# Designing a minibinder for a heavy metal sensor kinase

The target is a heavy metal sensor signal transduction histidine kinase from Thermodesulfovibrio, possibly just one domain of it.

Target sequence: MKKLIIKWQRLVQNNTTCPRCADTGLEIEKAYIKLKESLKHFNIEVLLEKHELTETEFNKNPLISNLILINDKPLEAWISAETGQSKCCSVCGDEECRTIQFRGNIYEAIPENLIIKASLIAASELIPIDKKSSILTIKNFK

Starting binder, 87 residues: GKKPTKEEIEKAELAKKALLELANVALDISPEEFMKIFRFYFFALKGIENSKDEKKLEKYKELFEEFRKNGGDADDYFEKYLKIKES

Predicted complex (target, then binder):
Amino acid sequence: MKKLIIKWQRLVQNNTTCPRCADTGLEIEKAYIKLKESLKHFNIEVLLEKHELTETEFNKNPLISNLILINDKPLEAWISAETGQSKCCSVCGDEECRTIQFRGNIYEAIPENLIIKASLIAASELIPIDKKSSILTIKNFK
Amino acid sequence: GKKPTKEEIEKAELAKKALLELANVALDISPEEFMKIFRFYFFALKGIENSKDEKKLEKYKELFEEFRKNGGDADDYFEKYLKIKES
């Protein structure tokens, strides 16, 4: 069974996170439930991993917070979006926090349908194509 | 080890194409409408993948192709799916 691993990382302080991350957390749970039920019929197991960043990790690069990785690749890369930044909530102080910029829209909290879009593209790469592709891959390997 | 059958290859290619079709519309319509289409796609593909009844299999394929070509009300198509399942 192939695996689609959705990893979400964010700064957590005193068992809380900033509002944009909290909203993303709700959206990713909804997406996870739907993806898990749907993709099992394509022989794809969906796993959700939540990683709490340390203050040290966050201070090195605040933009790694509220980051979604699907099979180790950022969500933005799956959909050809750009990573941006905007003023964060007061909980995160004066740091600017991650945004996703896609087709002229700016997303501070990552909505369920964007997560599903990226995940479906990633899942399509897990479905076997044909035997001719396998043969060509062997010949062209370097 | 065995080689995949022609039918298995066709089902896999349909599934891959369907996942990309869903991904392409995910942000072009309301989230509520997208989730209705997502549900119909999911159940139609499940019927095609799992059905051992050749008559039901053909009905699932026809229903799915009809929706993919023409569009329509995703809730109505889900009800049509349920009628095939129960037949």
């Amino acid at each position: 069974m192939k695996k689609l691993i959705i990893k979400w990382q964010r700064l957590v302080q005193n068992n809380t996170t900033c509002p944009r991350c909290a909203d993303t957390g709700l959206e990713i749970e909804k997406a996870y439930i739907k993806l898990k039920e749907s993709l099992k019929h394509f022989n794809i197991e969906v796993l959700l991993e939540k990683h709490e960043l340390t203050e040290t990790e966050f201070n090195k690069n605040p933009l790694i917070s509220n980051l979604i990785l699907i099979n180790d690749k950022p969500l933005e890369a799956w959909i050809s979006a750009e990573t941006g930044q905007s003023k964060c909530c007061s909980v995160c102080g004066d740091e600017e926090c991650r945004t996703i910029q896609f087709r002229g829209n700016i997303y501070e909290a990552i909505p369920e349908n964007l997560i599903i879009k990226a995940s479906l593209i990633a899942a399509s790469e897990l479905i076997p194509i044909d035997k001719k592709s396998s043969i060509l891959t062997i010949k062209n390997f370097k | 080890g065995k080689k995949p059958t022609k039918e298995e290859i066709e089902k896999a290619e349909l599934a891959k194409k369907a996942l990309l079709e869903l991904a392409n519309v995910a942000l072009d319509i309301s989230p509520e409408e997208f989730m209705k289409i997502f549900r119909f796609y999911f159940f139609a593909l499940k019927g095609i993948e799992n059905s051992k009844d050749e008559k039901k299999l053909e009905k699932y394929k026809e229903l799915f192709e009809e929706f993919r070509k023409n569009g329509g009300d995703a809730d109505d198509y889900f009800e049509k799916y349920l009628k095939i399942k129960e037949s």

The site spans the target's helical stretches from Lys34 to Phe42 and from Glu112 to Glu125, plus nearby strand and loop residues. All structures and binding effects here are computed, not measured, and may be mistaken. Each candidate is built on and compared with the template, the best design so far.

## Leucine 19 to isoleucine, alanine 26 to phenylalanine, leucine 45 to glutamine

Binder Leu19 rests against target Phe42, Ala123, Ser124 and Ile127. Binder Ala26 touches target Lys117 and hydrogen-bonds through its backbone to Asn113, while binder Leu45 meets target Phe42. Do these substitutions make the binder less effective?

Yes, far less, by prediction. No reliable pose emerges, and the starting design stays. Reshaping, enlarging and adding polarity at once may spoil the fit.

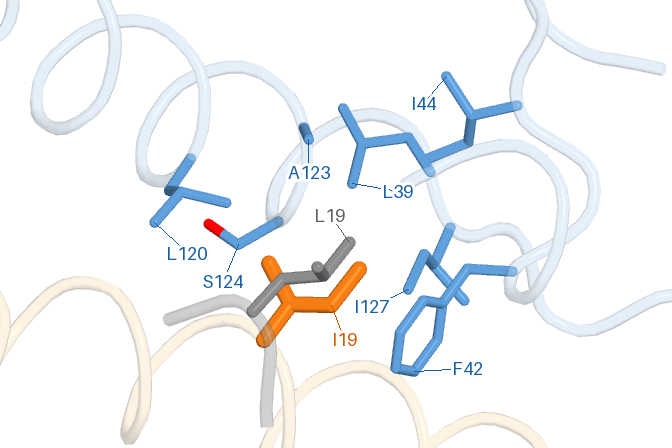
Leucine 19 to isoleucine near target Phe42, Ala123, Ser124 and Ile127, with the old side chain gray, the new orange and the target blue. Throughout, dashed lines are the polar contacts of just the one model drawn; the discussion ignores those that don't recur across predictions.

## Alanine 26 to lysine, leucine 45 to phenylalanine, glutamate 49 to proline

Binder Ala26 adjoins target Lys117, Leu45 contacts target Phe42, and Glu49 grazes target His41. Is this combination worth making?

Probably not: predicted binding falls sharply, with no convincing placement. Lysine could repel target Lys117, and proline could disrupt the second helix.

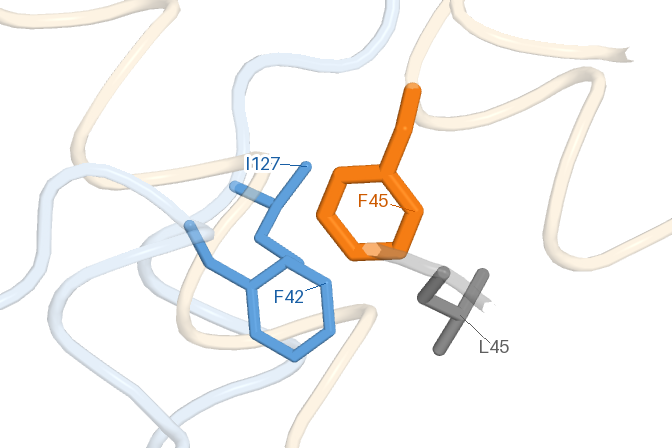
Leucine 45 to phenylalanine, overlaid on the earlier pose, beside target Phe42 and Ile127.

## Phenylalanine 38 to isoleucine, asparagine 50 to proline

Binder Phe38 lies against target Lys34, Ser38, Ile116 and Leu120, while Asn50 brushes target His41. Would this candidate lose grip?

Yes, its modelled grip loosens greatly, and its position is uncertain. Isoleucine may not span the ring's space, though proline could also be responsible.

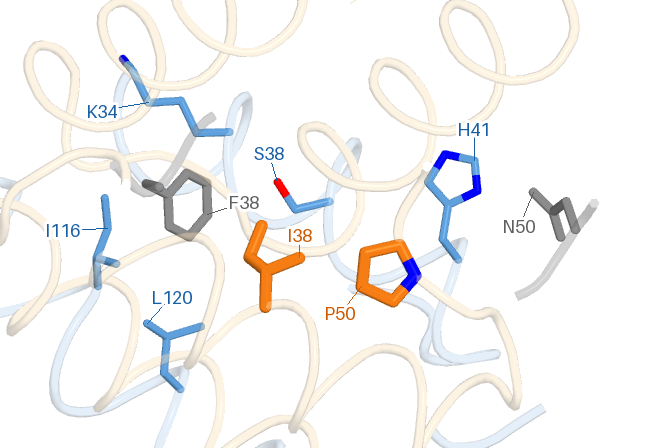
Phenylalanine 38 to isoleucine and asparagine 50 to proline, overlaid on the earlier pose, with target Lys34, Ser38, His41, Ile116 and Leu120.

## Leucine 22 to alanine, glutamate 49 to leucine

Binder Leu22 leans on target Leu120, and Glu49 just reaches target His41. Does changing them weaken binding?

Yes, considerably, in the prediction. The binder shifts, leaving Ala22 scarcely touching target Leu120 and Leu49 without a lasting partner. Lost nonpolar packing may outweigh new contacts with target Lys34 and Leu39.

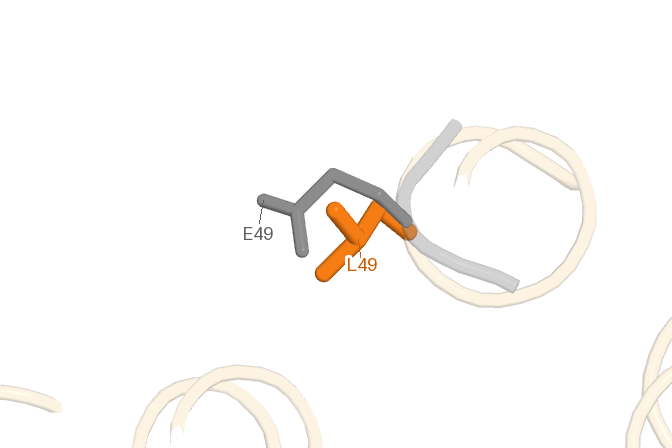
Glutamate 49 to leucine, with the old binder overlaid on the new pose and no target residue close enough to draw.

## Lysine 16 to valine, asparagine 24 to tyrosine

Binder Lys16 touches target Ser124 and Ile127 and hydrogen-bonds to Ser124's backbone. Binder Asn24 skims target Lys117. Would these substitutions pay off?

Probably not, as a large loss is predicted. In a shifted pose, Val16 only grazes target Phe42, Tyr24 meets target Ile138, and binder Leu27 leaves target Asn113, Leu114 and Lys117. Valine's side chain cannot make lysine's hydrogen bond, which may contribute.

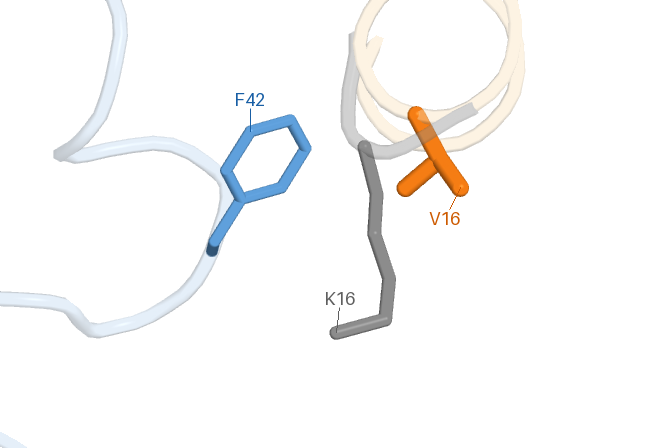
Lysine 16 to valine near target Phe42, with the old binder overlaid on the new pose.

## Alanine 23 to leucine, phenylalanine 42 to tryptophan

Binder Ala23 touches target Ile121 and makes a backbone hydrogen bond to Lys117. The binder's Phe42 meets target Ser38 and His41. Would the hold loosen?

Yes, it is predicted to. Leu23 now contacts target Leu120, Trp42 contacts target Lys34, and binder Lys16 loses its hydrogen bond. The added bulk may push the binder out of register.

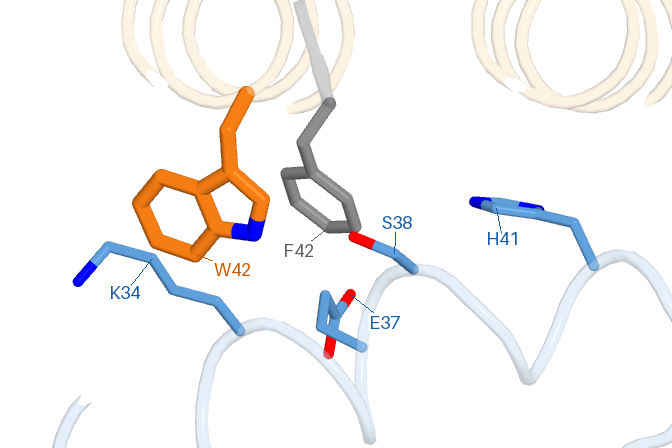
Phenylalanine 42 to tryptophan among target Lys34, Glu37, Ser38 and His41.

## Tyrosine 41 to phenylalanine

Binder Tyr41, in the second helix, has no consistent target contact. Does removing its hydroxyl make the binder less effective?

No, predicted binding improves, and this candidate becomes the template. Phe41 also stays clear of the target, but the pose moves and binder Pro31 meets target Lys34. The effect may be indirect, through the binder's own packing.

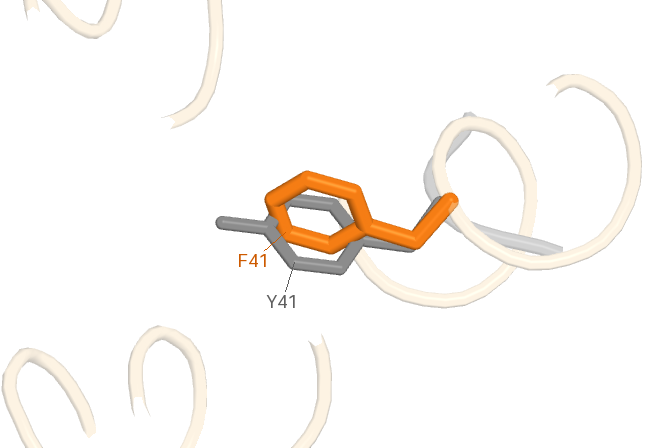
Tyrosine 41 to phenylalanine, with the old binder overlaid on the new pose and no target residue within drawing range.

## Alanine 23 to aspartate, lysine 46 to phenylalanine

In this template, binder Ala23 sits against target Lys117 and Leu120, keeping its backbone hydrogen bond, and Lys46 touches target Ile138. Is the pair worth trying?

Probably not: computed binding drops steeply, and no dependable pose is found. Burying a charge beside target Leu120 could be costly, although Phe46 may share the blame.

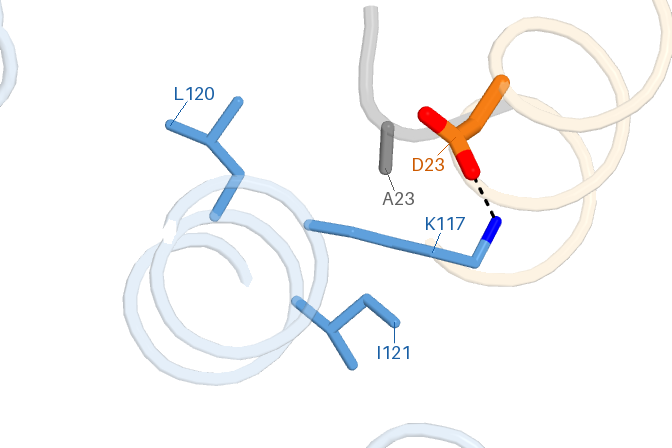
Alanine 23 to aspartate beside target Lys117, Leu120 and Ile121.

## Glutamate 8 to aspartate, phenylalanine 34 to leucine, arginine 39 to valine

Binder Glu8 has no regular partner, Phe34 covers target Ile116 and Leu120, and Arg39 touches target Phe141. Would this candidate lose grip?

Yes, a looser grip is expected. Asp8 brushes target Ile135, Leu34 hardly reaches the ring's former partners, and Val39 loses contact. Despite gains elsewhere, the smaller side chains probably leave gaps.

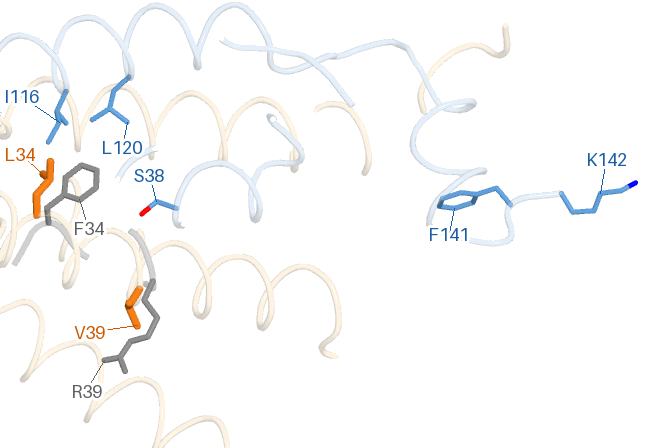
Phenylalanine 34 to leucine and arginine 39 to valine, with target Ser38, Ile116, Leu120, Phe141 and Lys142.

## Glutamate 21 to asparagine, leucine 27 to valine, phenylalanine 42 to arginine

Binder Glu21 makes no stable contact. Leu27, in the loop between the first two helices, touches target Phe102, Asn113, Leu114 and Lys117. Binder Phe42 now meets target His41, Leu136 and Phe141. Do these changes reduce effectiveness?

No, stronger binding is predicted, and all three enter the template. Asn21 remains uninvolved, Val27 keeps most of leucine's partners, and Arg42 hydrogen-bonds to target His41. As the pose shifts, binder Asp28 regains the starting design's salt bridge with target Arg103. These polar links may explain the gain, but no substitution can be credited alone.

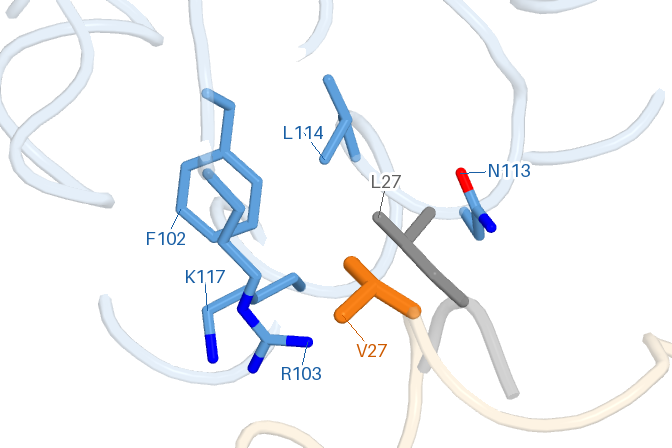
Leucine 27 to valine among target Phe102, Arg103, Asn113, Leu114 and Lys117.

## Proline 31 to glutamate, isoleucine 37 to serine

Binder Pro31, in the second helix, lightly touches target Lys34 and Glu112, while Ile37 has no persistent contact. Is this pair worthwhile?

Probably, yes. A gain is predicted, and both are carried forward. Glu31 rests against target Lys34 and forms a salt bridge, which plausibly outweighs repulsion from nearby target Glu112. Ser37 stays off the interface, though it could help indirectly.

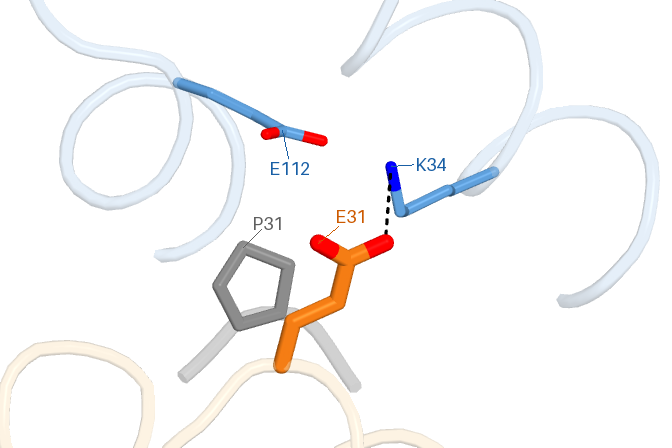
Proline 31 to glutamate beside target Lys34 and Glu112.

## Lysine 16 to leucine, valine 27 to glutamine

Binder Lys16 hydrogen-bonds to target Ser124's backbone and touches Ile129. Binder Val27 now nestles against target Asn113, Leu114 and Lys117. Would the grip slacken?

Yes, drastically in the model, which finds no trustworthy pose. Leucine, like valine earlier, removes the side-chain donor at 16, and glutamine may suit the partly nonpolar patch at 27 poorly.

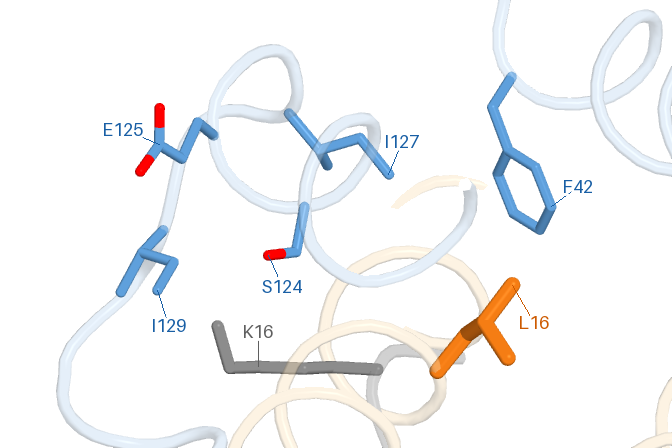
Lysine 16 to leucine near target Phe42, Ser124, Glu125, Ile127 and Ile129.

## Lysine 11 to methionine, glutamate 13 to isoleucine, valine 27 to histidine

Binder Lys11 has no steady partner, Glu13 touches target Ile129, and Val27 meets target Asn113, Leu114 and Lys117. Is this candidate less effective?

Yes, by prediction. Met11 stays clear, Ile13 keeps the Ile129 contact, and His27 hydrogen-bonds to target Arg103 and Lys117. Those bonds may not repay the lost packing.

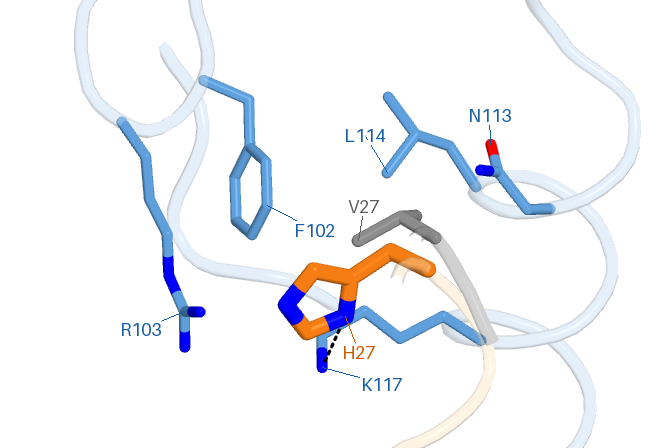
Valine 27 to histidine among target Phe102, Arg103, Asn113, Leu114 and Lys117.

## Leucine 19 to tyrosine

Binder Leu19 sits among target Phe42, Ala123, Ser124 and Ile127. Is tyrosine worth trying here?

Probably not: this substitution alone brings a large predicted loss and no credible pose. Together with the isoleucine candidate, it suggests a pocket particular about leucine's shape.

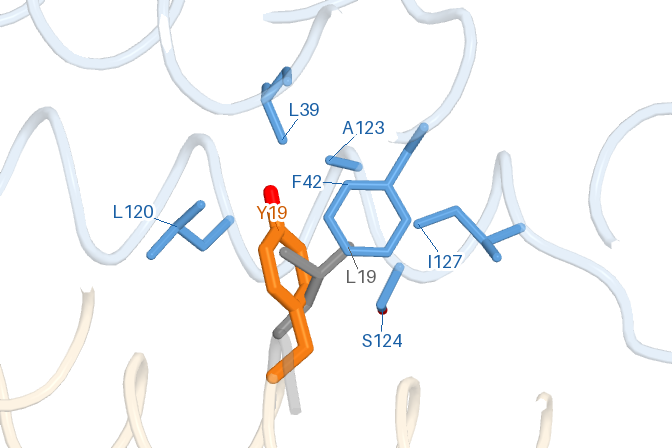
Leucine 19 to tyrosine among target Leu39, Phe42, Leu120, Ala123, Ser124 and Ile127.

## Glutamate 8 to aspartate

Binder Glu8, in the first helix, has no sustained target contact. Would shortening it cost any grip?

No, predicted grip is about the same, and the template stays. Asp8 also lacks a partner, though binder Ile9 gains target Lys131. The earlier loss involving Asp8 therefore more likely came from Leu34 or Val39.

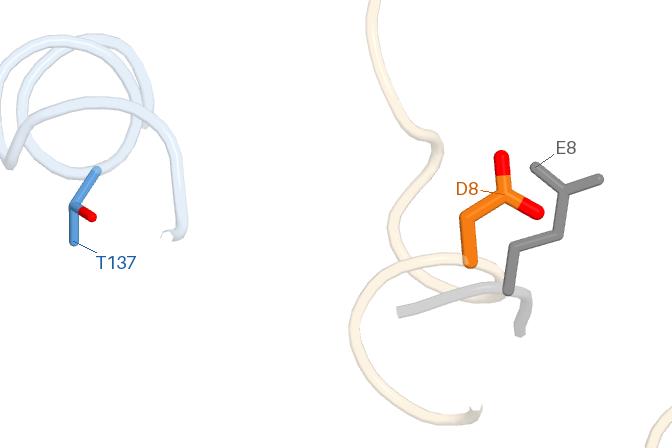
Glutamate 8 to aspartate near target Thr137.

## Glutamate 8 to isoleucine, aspartate 28 to proline, arginine 42 to leucine

Binder Glu8 is unpaired, Asp28 forms a salt bridge with target Arg103, and Arg42 hydrogen-bonds to target His41. Do these substitutions impair binding?

Yes, severely, the prediction says. Ile8 reaches target Thr137 and Leu42 still touches target His41, but both polar links vanish, along with binder Lys16's hydrogen bond. The new packing apparently cannot compensate.

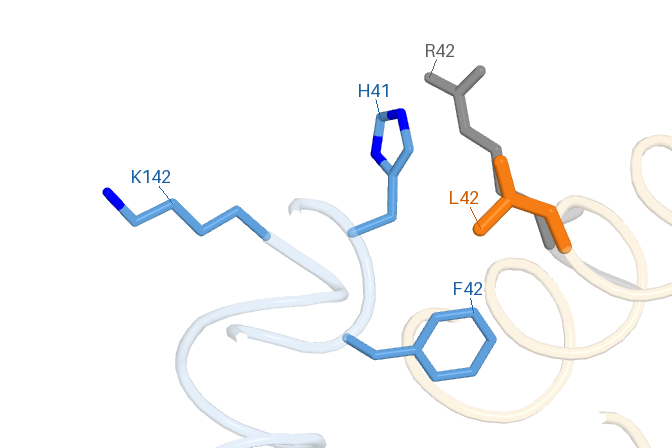
Arginine 42 to leucine near target His41, Phe42 and Lys142.

## What does this target want from a binder?

The best design carries Asn21, Val27, Glu31, Ser37, Phe41 and Arg42. It is predicted to bind far better than the start, with a confidently modelled interface.

Final sequence: GKKPTKEEIEKAELAKKALLNLANVAVDISEEEFMKSFRFFRFALKGIENSKDEKKLEKYKELFEEFRKNGGDADDYFEKYLKIKES

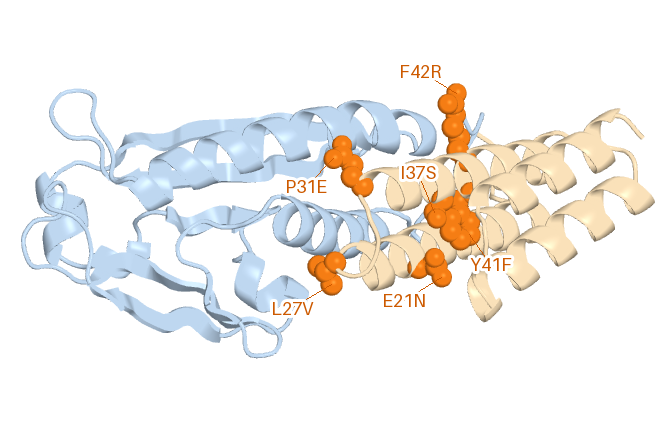
The final complex, with the target pale blue, the binder pale orange and side chains that differ from the start as orange spheres.

The predictions favor a closely fitted nonpolar core. Binder Leu19 fills the pocket by target Phe42 and Ile127, Leu20 meets target Ile121, and Phe34 and Phe38 cover target Leu120 and its neighbors. Small alanines at binder positions 23 and 26 lie against target Lys117, with a branched nonpolar residue at 27.

Around that core, they favor matched polar partners: binder Lys16 with target Ser124's backbone, Asp28 with target Arg103, Glu31 with target Lys34, and Arg42 with target His41. Phenylalanine is preferred to tyrosine at binder position 41, off the interface.

The clearest thing to avoid is tyrosine at 19. With less certainty, since these changes come in groups, the predictions also disfavor bulk or charge at 23 and 26, smaller residues at 22, 34 and 38, polar residues at 27, new helix prolines, and nonpolar replacements for those polar partners.